# Side-chain chemistry of a minibinder for a Prolixibacteraceae acetyltransferase

The binding site on ribosomal-protein-alanine N-acetyltransferase from Prolixibacteraceae posed a mixed chemical problem. Aromatic and aliphatic side chains lay close to lysines, arginines and glutamates, so a binder had to cover nonpolar surface without stranding charged groups away from water. Mutants of a 76-residue minibinder were each compared with the reference, meaning the best design up to that point. All structures and outcomes described here were computational predictions, and none was tested experimentally.

Target sequence: MEENQLVPAQKSDLKEIFELEQLCFDAEAFTRRQLRYLLSQAKGYFLLRRQESRISAFMILLKKKNSSGMRLYSIAVNPRFRGQGLGRIMLAEALKRAAADGFKYLTLEVSEENKPAVTLYLQQGFEVFGERRAYYKNGSTALLMRKAVGKSPEPLPNGL

Starting binder: MAKYVPDSLGDEIADQFEETPTEYFQREATKMFILVFEDIIEQIEESSSDEEREELKQELRELIGDFEEFVEKYIL

Predicted starting complex, target first:
Amino acid sequence: MEENQLVPAQKSDLKEIFELEQLCFDAEAFTRRQLRYLLSQAKGYFLLRRQESRISAFMILLKKKNSSGMRLYSIAVNPRFRGQGLGRIMLAEALKRAAADGFKYLTLEVSEENKPAVTLYLQQGFEVFGERRAYYKNGSTALLMRKAVGKSPEPLPNGL
Amino acid sequence: MAKYVPDSLGDEIADQFEETPTEYFQREATKMFILVFEDIIEQIEESSSDEEREELKQELRELIGDFEEFVEKYIL
Repeated sequence: MEENQLVPAQKSDLKEIFELEQLCFDAEAFTRRQLRYLLSQAKGYFLLRRQESRISAFMILLKKKNSSGMRLYSIAVNPRFRGQGLGRIMLAEALKRAAADGFKYLTLEVSEENKPAVTLYLQQGFEVFGERRAYYKNGSTALLMRKAVGKSPEPLPNGL
Repeated sequence: MAKYVPDSLGDEIADQFEETPTEYFQREATKMFILVFEDIIEQIEESSSDEEREELKQELRELIGDFEEFVEKYIL
């Protein structure tokens, strides 16, 4: 398979994925056994791309039973490959897969302190629909964000 | 970038079962733990390095703790 294309992660990638996860997320990083579960048992997509024989980015999408939204668990961009729009590329694929699988939304959590990421999501049409205070270990708030991926989206929480 | 942060493997699995009947969740989550145990044990058996084997054994010890916590929180 050609580099610069998103492909399913394999069990043989686990060590490199874990190393990149720790580099990108430090205290918030998944443990190796959490990534093992996500890679092998969780229902969804675990996708990566490579450049120069290294993982340049990966993302984890989960399909939640009984939910109208596909959840973007994590996007990691290798700092070595910053400045290439990889976050935007990964997000475009996530939206495409959510739509293709019949979900009405793509949802995510992001630290409110991560201004570049929040700005990117707003520019891509995501809206804030909630927050969780003191969600991250550094005490920062998670913003709950979503984007409709179909023609007539139903709001997740307001549909009650 | 986007980041979900569960407190434990059990909580991570539970997130996928939102609005699921308790008995079904308990059975399916237990199966997922068993499969993770089996995967680690298989890798220990296939390992060609003492260092890798010790890393996997440590991961296995940590998984035992996760399962203990899962049972206490979600079954008992």

In the starting model, the binder's N-terminal loop ran along target strands containing Y73 and E109. Binder helix 1 crossed target Q34 and Y37, while helices 2 and 3 faced target K11, R32, R33 and R36.

## Y4W

Binder Y4, in the N-terminal loop, rested against target R71 and Y73 and shared a backbone hydrogen bond with the latter. With tryptophan there, the mutant was predicted to bind far more weakly. It could not be placed reliably on the target, possibly because the larger indole did not fit beside the strand.

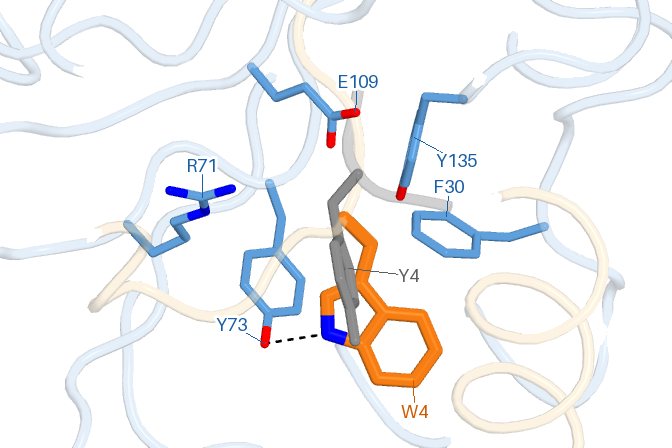
Y4W is shown with the old side chain in gray, the new one in orange, and target F30, R71, Y73, E109 and Y135 in blue. Each close-up shows one of several predicted models, with close polar atoms joined by dashes; the text follows the consensus of the predictions, so the two can differ.

## I13L

In helix 1, binder I13 touched target Y37 and was changed to its isomer, leucine. The mutant was predicted to bind more tightly and became the reference. L13 still met Y37, but the binder's N-terminal loop shifted: K3 gained a hydrogen bond to target S74 and Y4 reached target Y135, while backbone hydrogen bonds to target Y73 and I75 were lost. These exchanges did not clearly explain the gain.

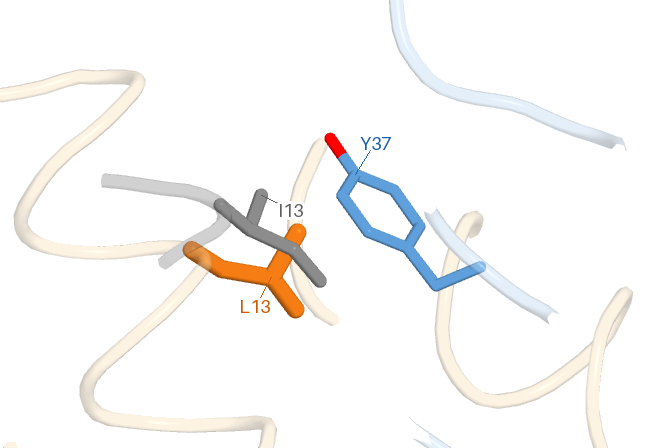
I13L is shown beside target Y37.

## V36L

Binder V36, which contacted target Y37 from helix 2, was lengthened to leucine. Predicted binding was essentially unchanged, and valine stayed. L36 reached target R36 as well as Y37, but the added contact apparently offered no net benefit.

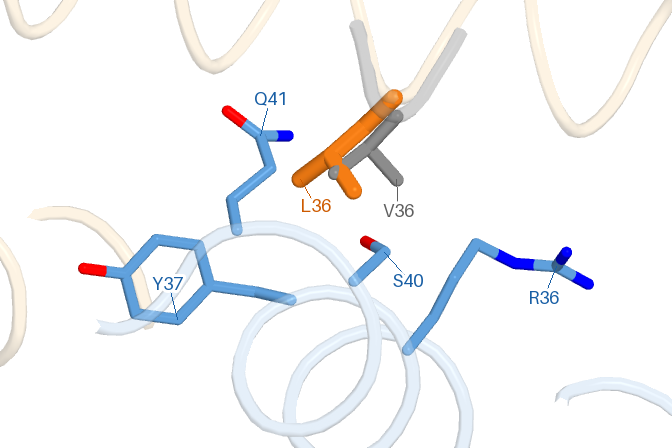
V36L is shown with target R36, Y37, S40 and Q41.

## S8L

Leucine replaced binder S8, a loop residue just before helix 1 that only grazed target Q34. This mutant was expected to bind much more weakly and had no dependable bound arrangement. The sparse contacts of serine did not account for this, although a small polar residue may have suited the turn into the helix.

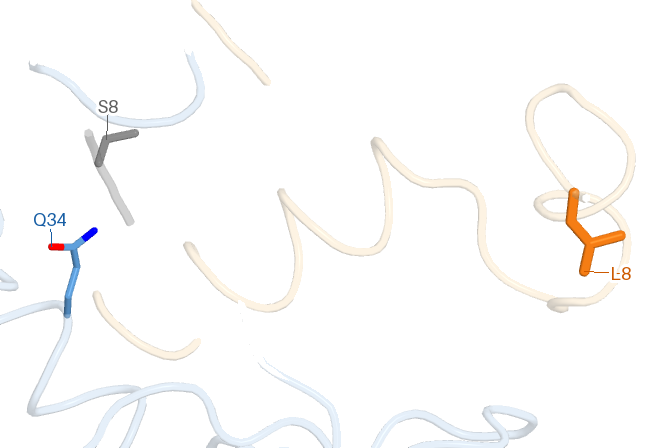
S8L is overlaid on the reference pose near target Q34.

## Y4L

Binder Y4, now lying against target Y135, was changed to leucine. The prediction was for far weaker binding, with no well-defined complex. Since tryptophan had also fared badly, the position probably required a particular size and shape beyond simple hydrophobicity.

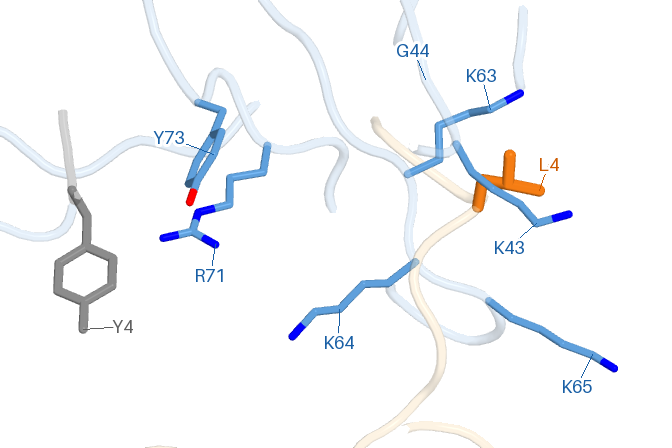
Y4L is overlaid on the reference pose with target residues including K64, R71 and Y73.

## K3Y

Binder loop residue K3 formed a salt bridge with target E21, lay along F25 and F30, and hydrogen-bonded to S74, while its backbone bonded to target E109 and Y136. The tyrosine mutant was predicted to bind far more weakly. Its placement was uncertain, plausibly because a rigid, neutral ring could not substitute for a flexible chain ending in a positive charge.

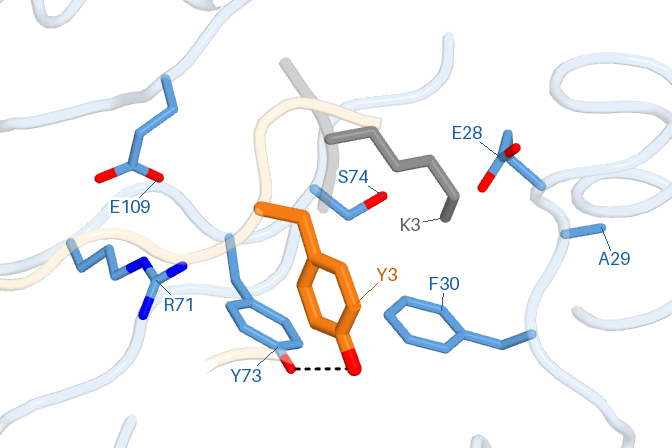
K3Y is shown among target residues including E28, F30, S74 and E109.

## D15A

Alanine replaced binder D15 in helix 1, which paired with target R71 and made a backbone hydrogen bond to target K64. Modelled binding became much weaker, and no reliable pose emerged. Alanine retains the backbone groups, so loss of the carboxylate facing R71 was the likelier cause.

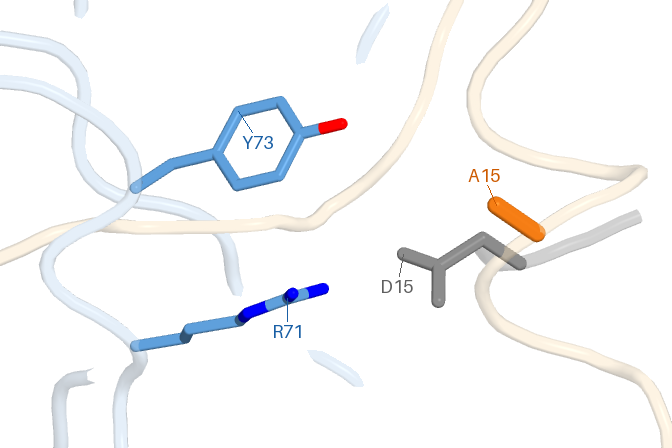
D15A is overlaid on the reference pose beside target R71 and Y73.

## M32I and Q43D

Two binder residues in helix 2 changed together: M32, which touched target Y37 and Q41, and Q43, which hydrogen-bonded to target R36. The double mutant was predicted to bind more tightly, and both mutations were carried forward. I32 contacted only Y37, whereas D43 formed salt bridges with target K11 and R36. Better charge pairing was a plausible reason, but this comparison could not separate the two mutations.

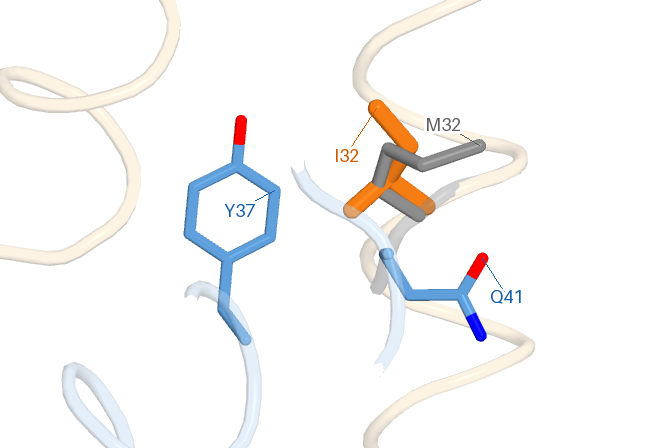
M32I is shown with target Y37 and Q41.

## L13W

Binder L13, resting on target Y37, was enlarged to tryptophan. The result was far weaker predicted binding. No trustworthy complex was obtained, which suggested that there was too little room for an indole between helix 1 and the target.

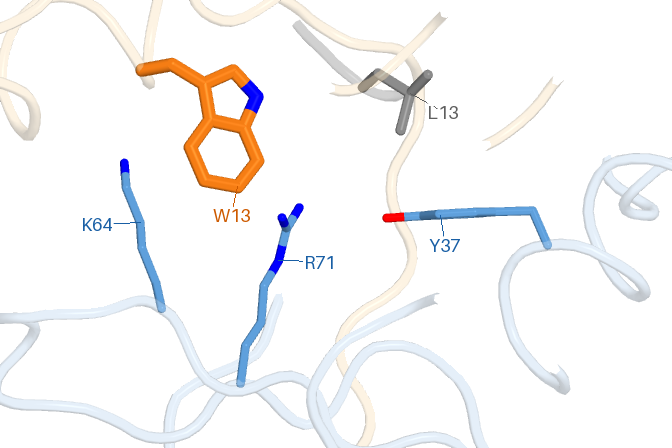
L13W is overlaid on the reference pose with target Y37, K64 and R71.

## Y4F

Phenylalanine removed the hydroxyl from binder Y4, whose partner in the reference was target Y135. The mutant was predicted to bind about equally well and was not adopted. F4 contacted target Y135, Y136 and K137. Alongside the tryptophan and leucine results, this suggested that the six-membered ring mattered more than its hydroxyl.

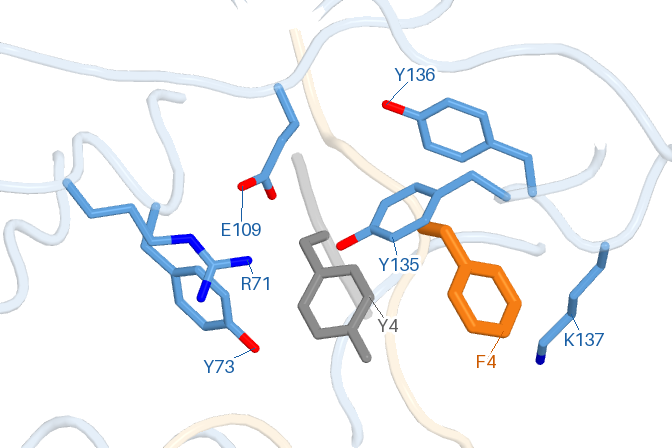
Y4F is shown with target R71, Y73, E109, Y135, Y136 and K137.

## E12M

In helix 1, binder E12 lay against target Y37 and Y73 and hydrogen-bonded to Y73. With methionine in its place, the design was predicted to bind more tightly and became the reference. M12 contacted target F30, Q34, Y37, L38 and Y73, and binder Y4 recovered its backbone hydrogen bond to Y73. A flexible nonpolar chain probably suited this largely aromatic pocket better than a carboxylate, which is costly to remove from water.

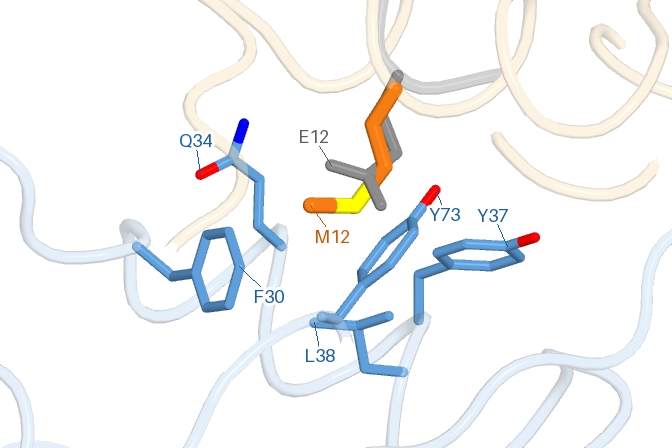
E12M is shown among target F30, Q34, Y37, L38 and Y73.

## D66Q

Binder D66 in helix 3, which formed a salt bridge with target R33, was changed to neutral glutamine. Predicted binding weakened sharply. Q66 made no persistent target contact, binder V36 and I40 shifted from target R36 to R33, and binder D39 lost its salt bridge to target K11. The aspartate therefore seemed to help align the binder across the whole basic patch.

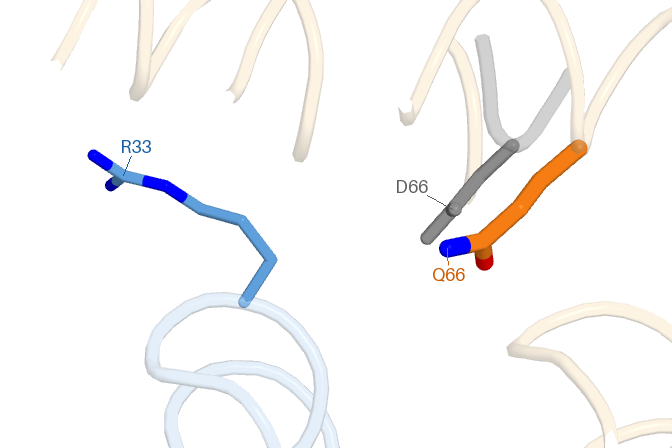
D66Q is shown beside target R33.

## V5L and D43K

Binder loop residue V5, touching target E28, Y135 and Y136, became leucine, while binder D43, paired with target K11 and R36, became lysine. This combination was predicted to bind more weakly. L5 kept the contacts of valine, but K43 lost the salt bridges and put a positive charge near K11. Charge reversal was the more evident liability, although neither mutation was tested alone.

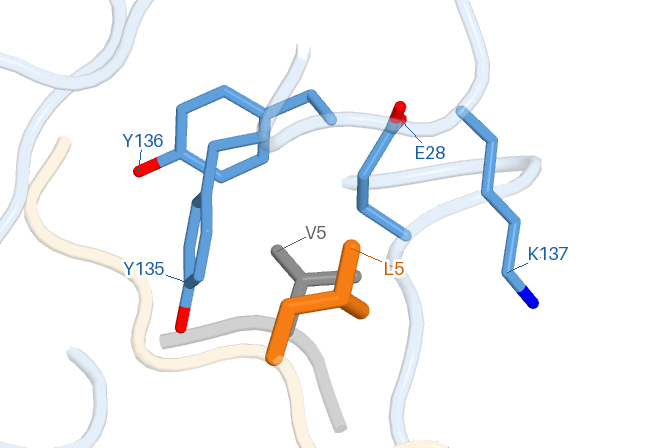
V5L is shown with target E28, Y135, Y136 and K137.

## Q16M and L56F

Methionine replaced binder Q16 in helix 1, then touching target L62, and phenylalanine replaced binder L56 in helix 3, at the fringe of target R32 and R36. Weaker binding was predicted for the pair. M16 contacted target L62 and K64, F56 remained peripheral, and binder E59 lost a hydrogen bond to the backbone of target R33. The contacts did not reveal which mutation was responsible.

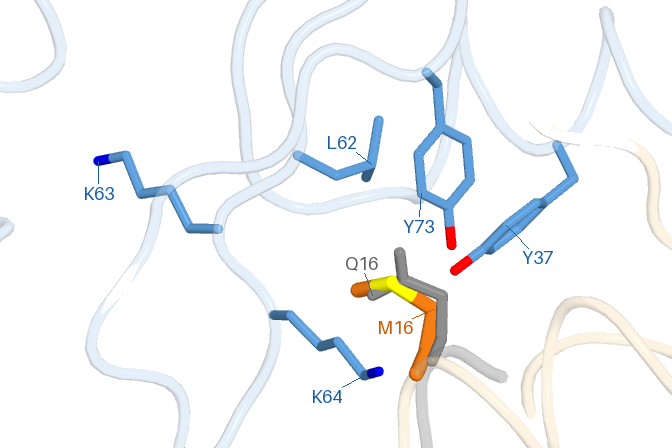
Q16M is shown with target Y37, L62, K63, K64 and Y73.

## L9A and E55D

This mutant shortened binder L9, which lay on target Q34 and Y37 from helix 1, and binder E55, which skimmed target R32 from helix 3. It was predicted to bind far more weakly. A9 lost Y37 and scarcely reached Q34, while D55 remained marginal. Lost nonpolar packing at position 9 was a reasonable explanation, but a contribution from E55D could not be excluded.

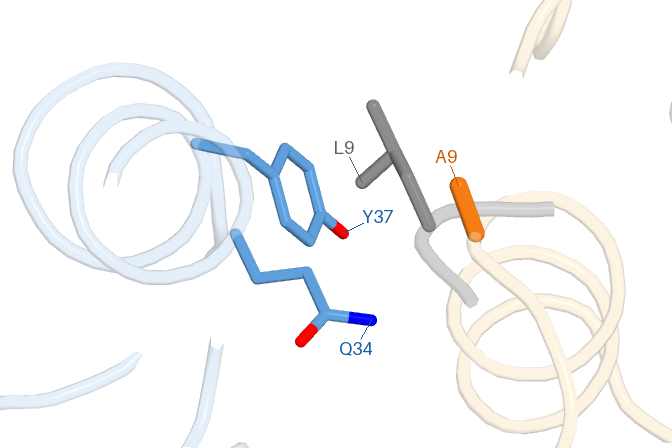
L9A is shown beside target Q34 and Y37.

## Y4F in the M12 background

Phenylalanine was tried again at binder Y4, which now touched target R71, Y73 and Y135 and shared a backbone hydrogen bond with Y73. Computed binding stayed about level, so tyrosine was retained. F4 contacted target Y73, Y135 and Y136 without that hydrogen bond, again suggesting that either ring could serve.

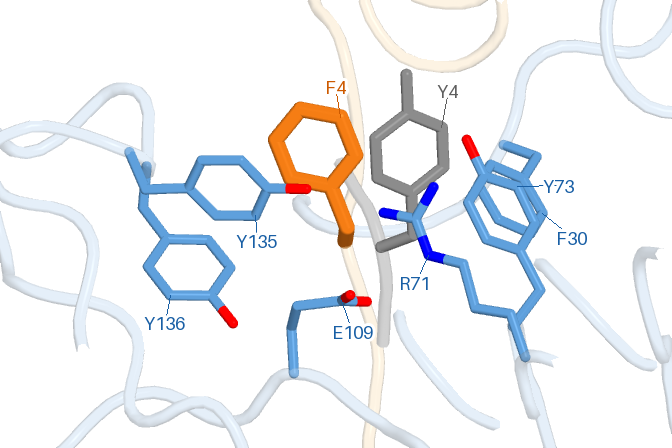
Y4F is shown with target F30, R71, Y73, E109, Y135 and Y136.

## L56Y

Binder L56, only loosely in contact with target R32 and R36, was changed to tyrosine. The mutant was predicted to bind neither more tightly nor more weakly, and leucine stayed. Y56 settled against R32, so this edge position apparently had room for a ring but gained little from it.

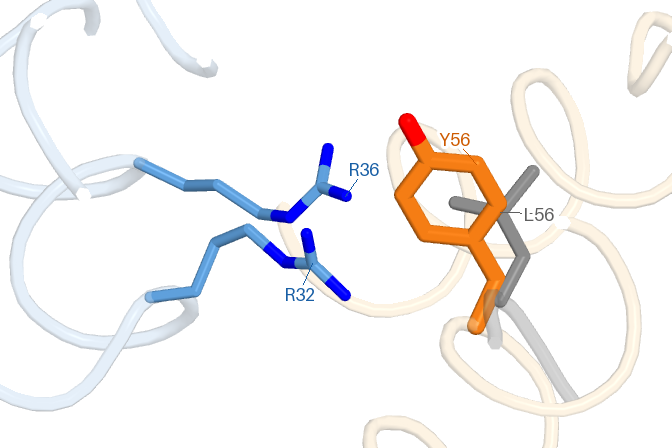
L56Y is shown beside target R32 and R36.

## I32M

Binder I32, touching target Y37, was returned to methionine. This made no appreciable difference to predicted binding, and the reference kept isoleucine. M32 contacted target Y37 and Q41. The neutral reversal pointed to Q43D as the main source of the earlier joint gain, although position 12 had changed in between.

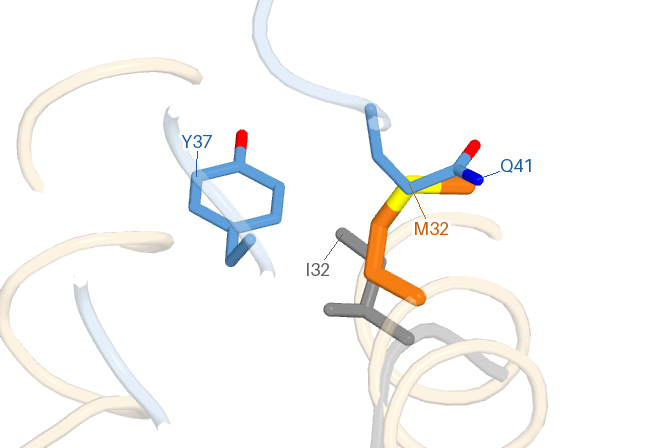
I32M is shown with target Y37 and Q41.

## L13I

Binder L13, still against target Y37, was returned to isoleucine. The mutant was predicted to bind more tightly and became the reference. I13 kept the Y37 contact, while binder Q16 regained a hydrogen bond to Y37 and touched target A42. Because the opposite mutation had helped earlier, the preference may have depended on neighbours such as binder M12. The contacts at position 13 alone did not explain it.

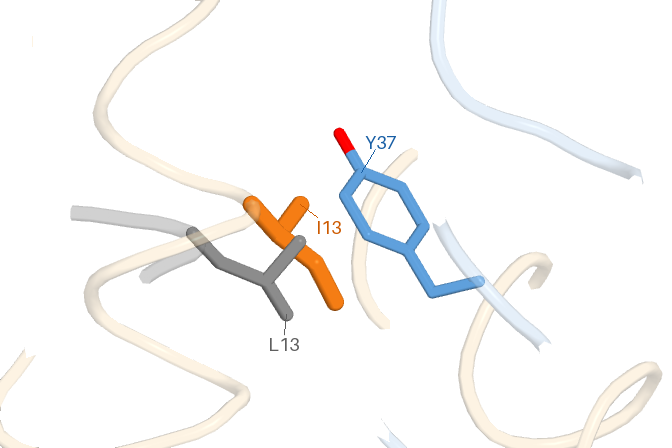
L13I is shown beside target Y37.

## The resulting design

The best design overall carried E12M, M32I and Q43D and was predicted to bind far more tightly than the starting binder.

Final sequence: MAKYVPDSLGDMIADQFEETPTEYFQREATKIFILVFEDIIEDIEESSSDEEREELKQELRELIGDFEEFVEKYIL

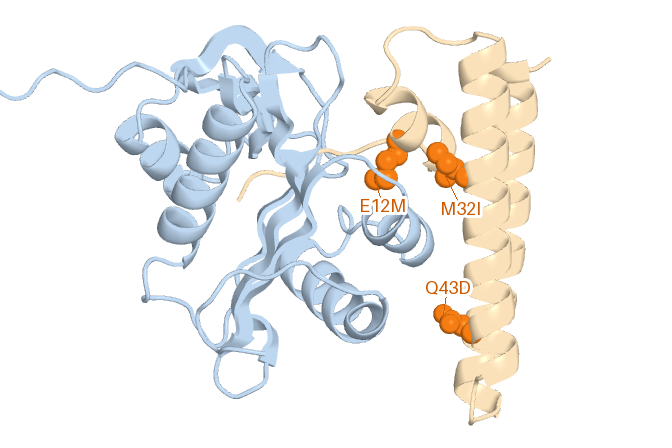
The whole final complex is shown with the target in pale blue, the binder in pale orange, and side chains that differ from the start as orange spheres.

## What the predictions favored

In the binder's N-terminal loop, the predictions favored lysine at position 3, paired with target E21, and tyrosine or phenylalanine at position 4. Along helix 1 they favored medium-sized nonpolar residues around target Y37: methionine at 12, isoleucine or leucine at 13 depending on context, and probably leucine at 9. Acidic side chains suited the basic surfaces, with binder D15 facing target R71, D43 facing target K11 and R36, and D66 facing target R33.

Changes to avoid included removing those charges, placing tryptophan at binder position 4 or 13, and placing leucine at 4 or 8. Extra contact from binder positions 32, 36 and 56 brought no predicted benefit. Overall, the models favored closely fitted nonpolar side chains at the aromatic centre of the site and complementary charges around it.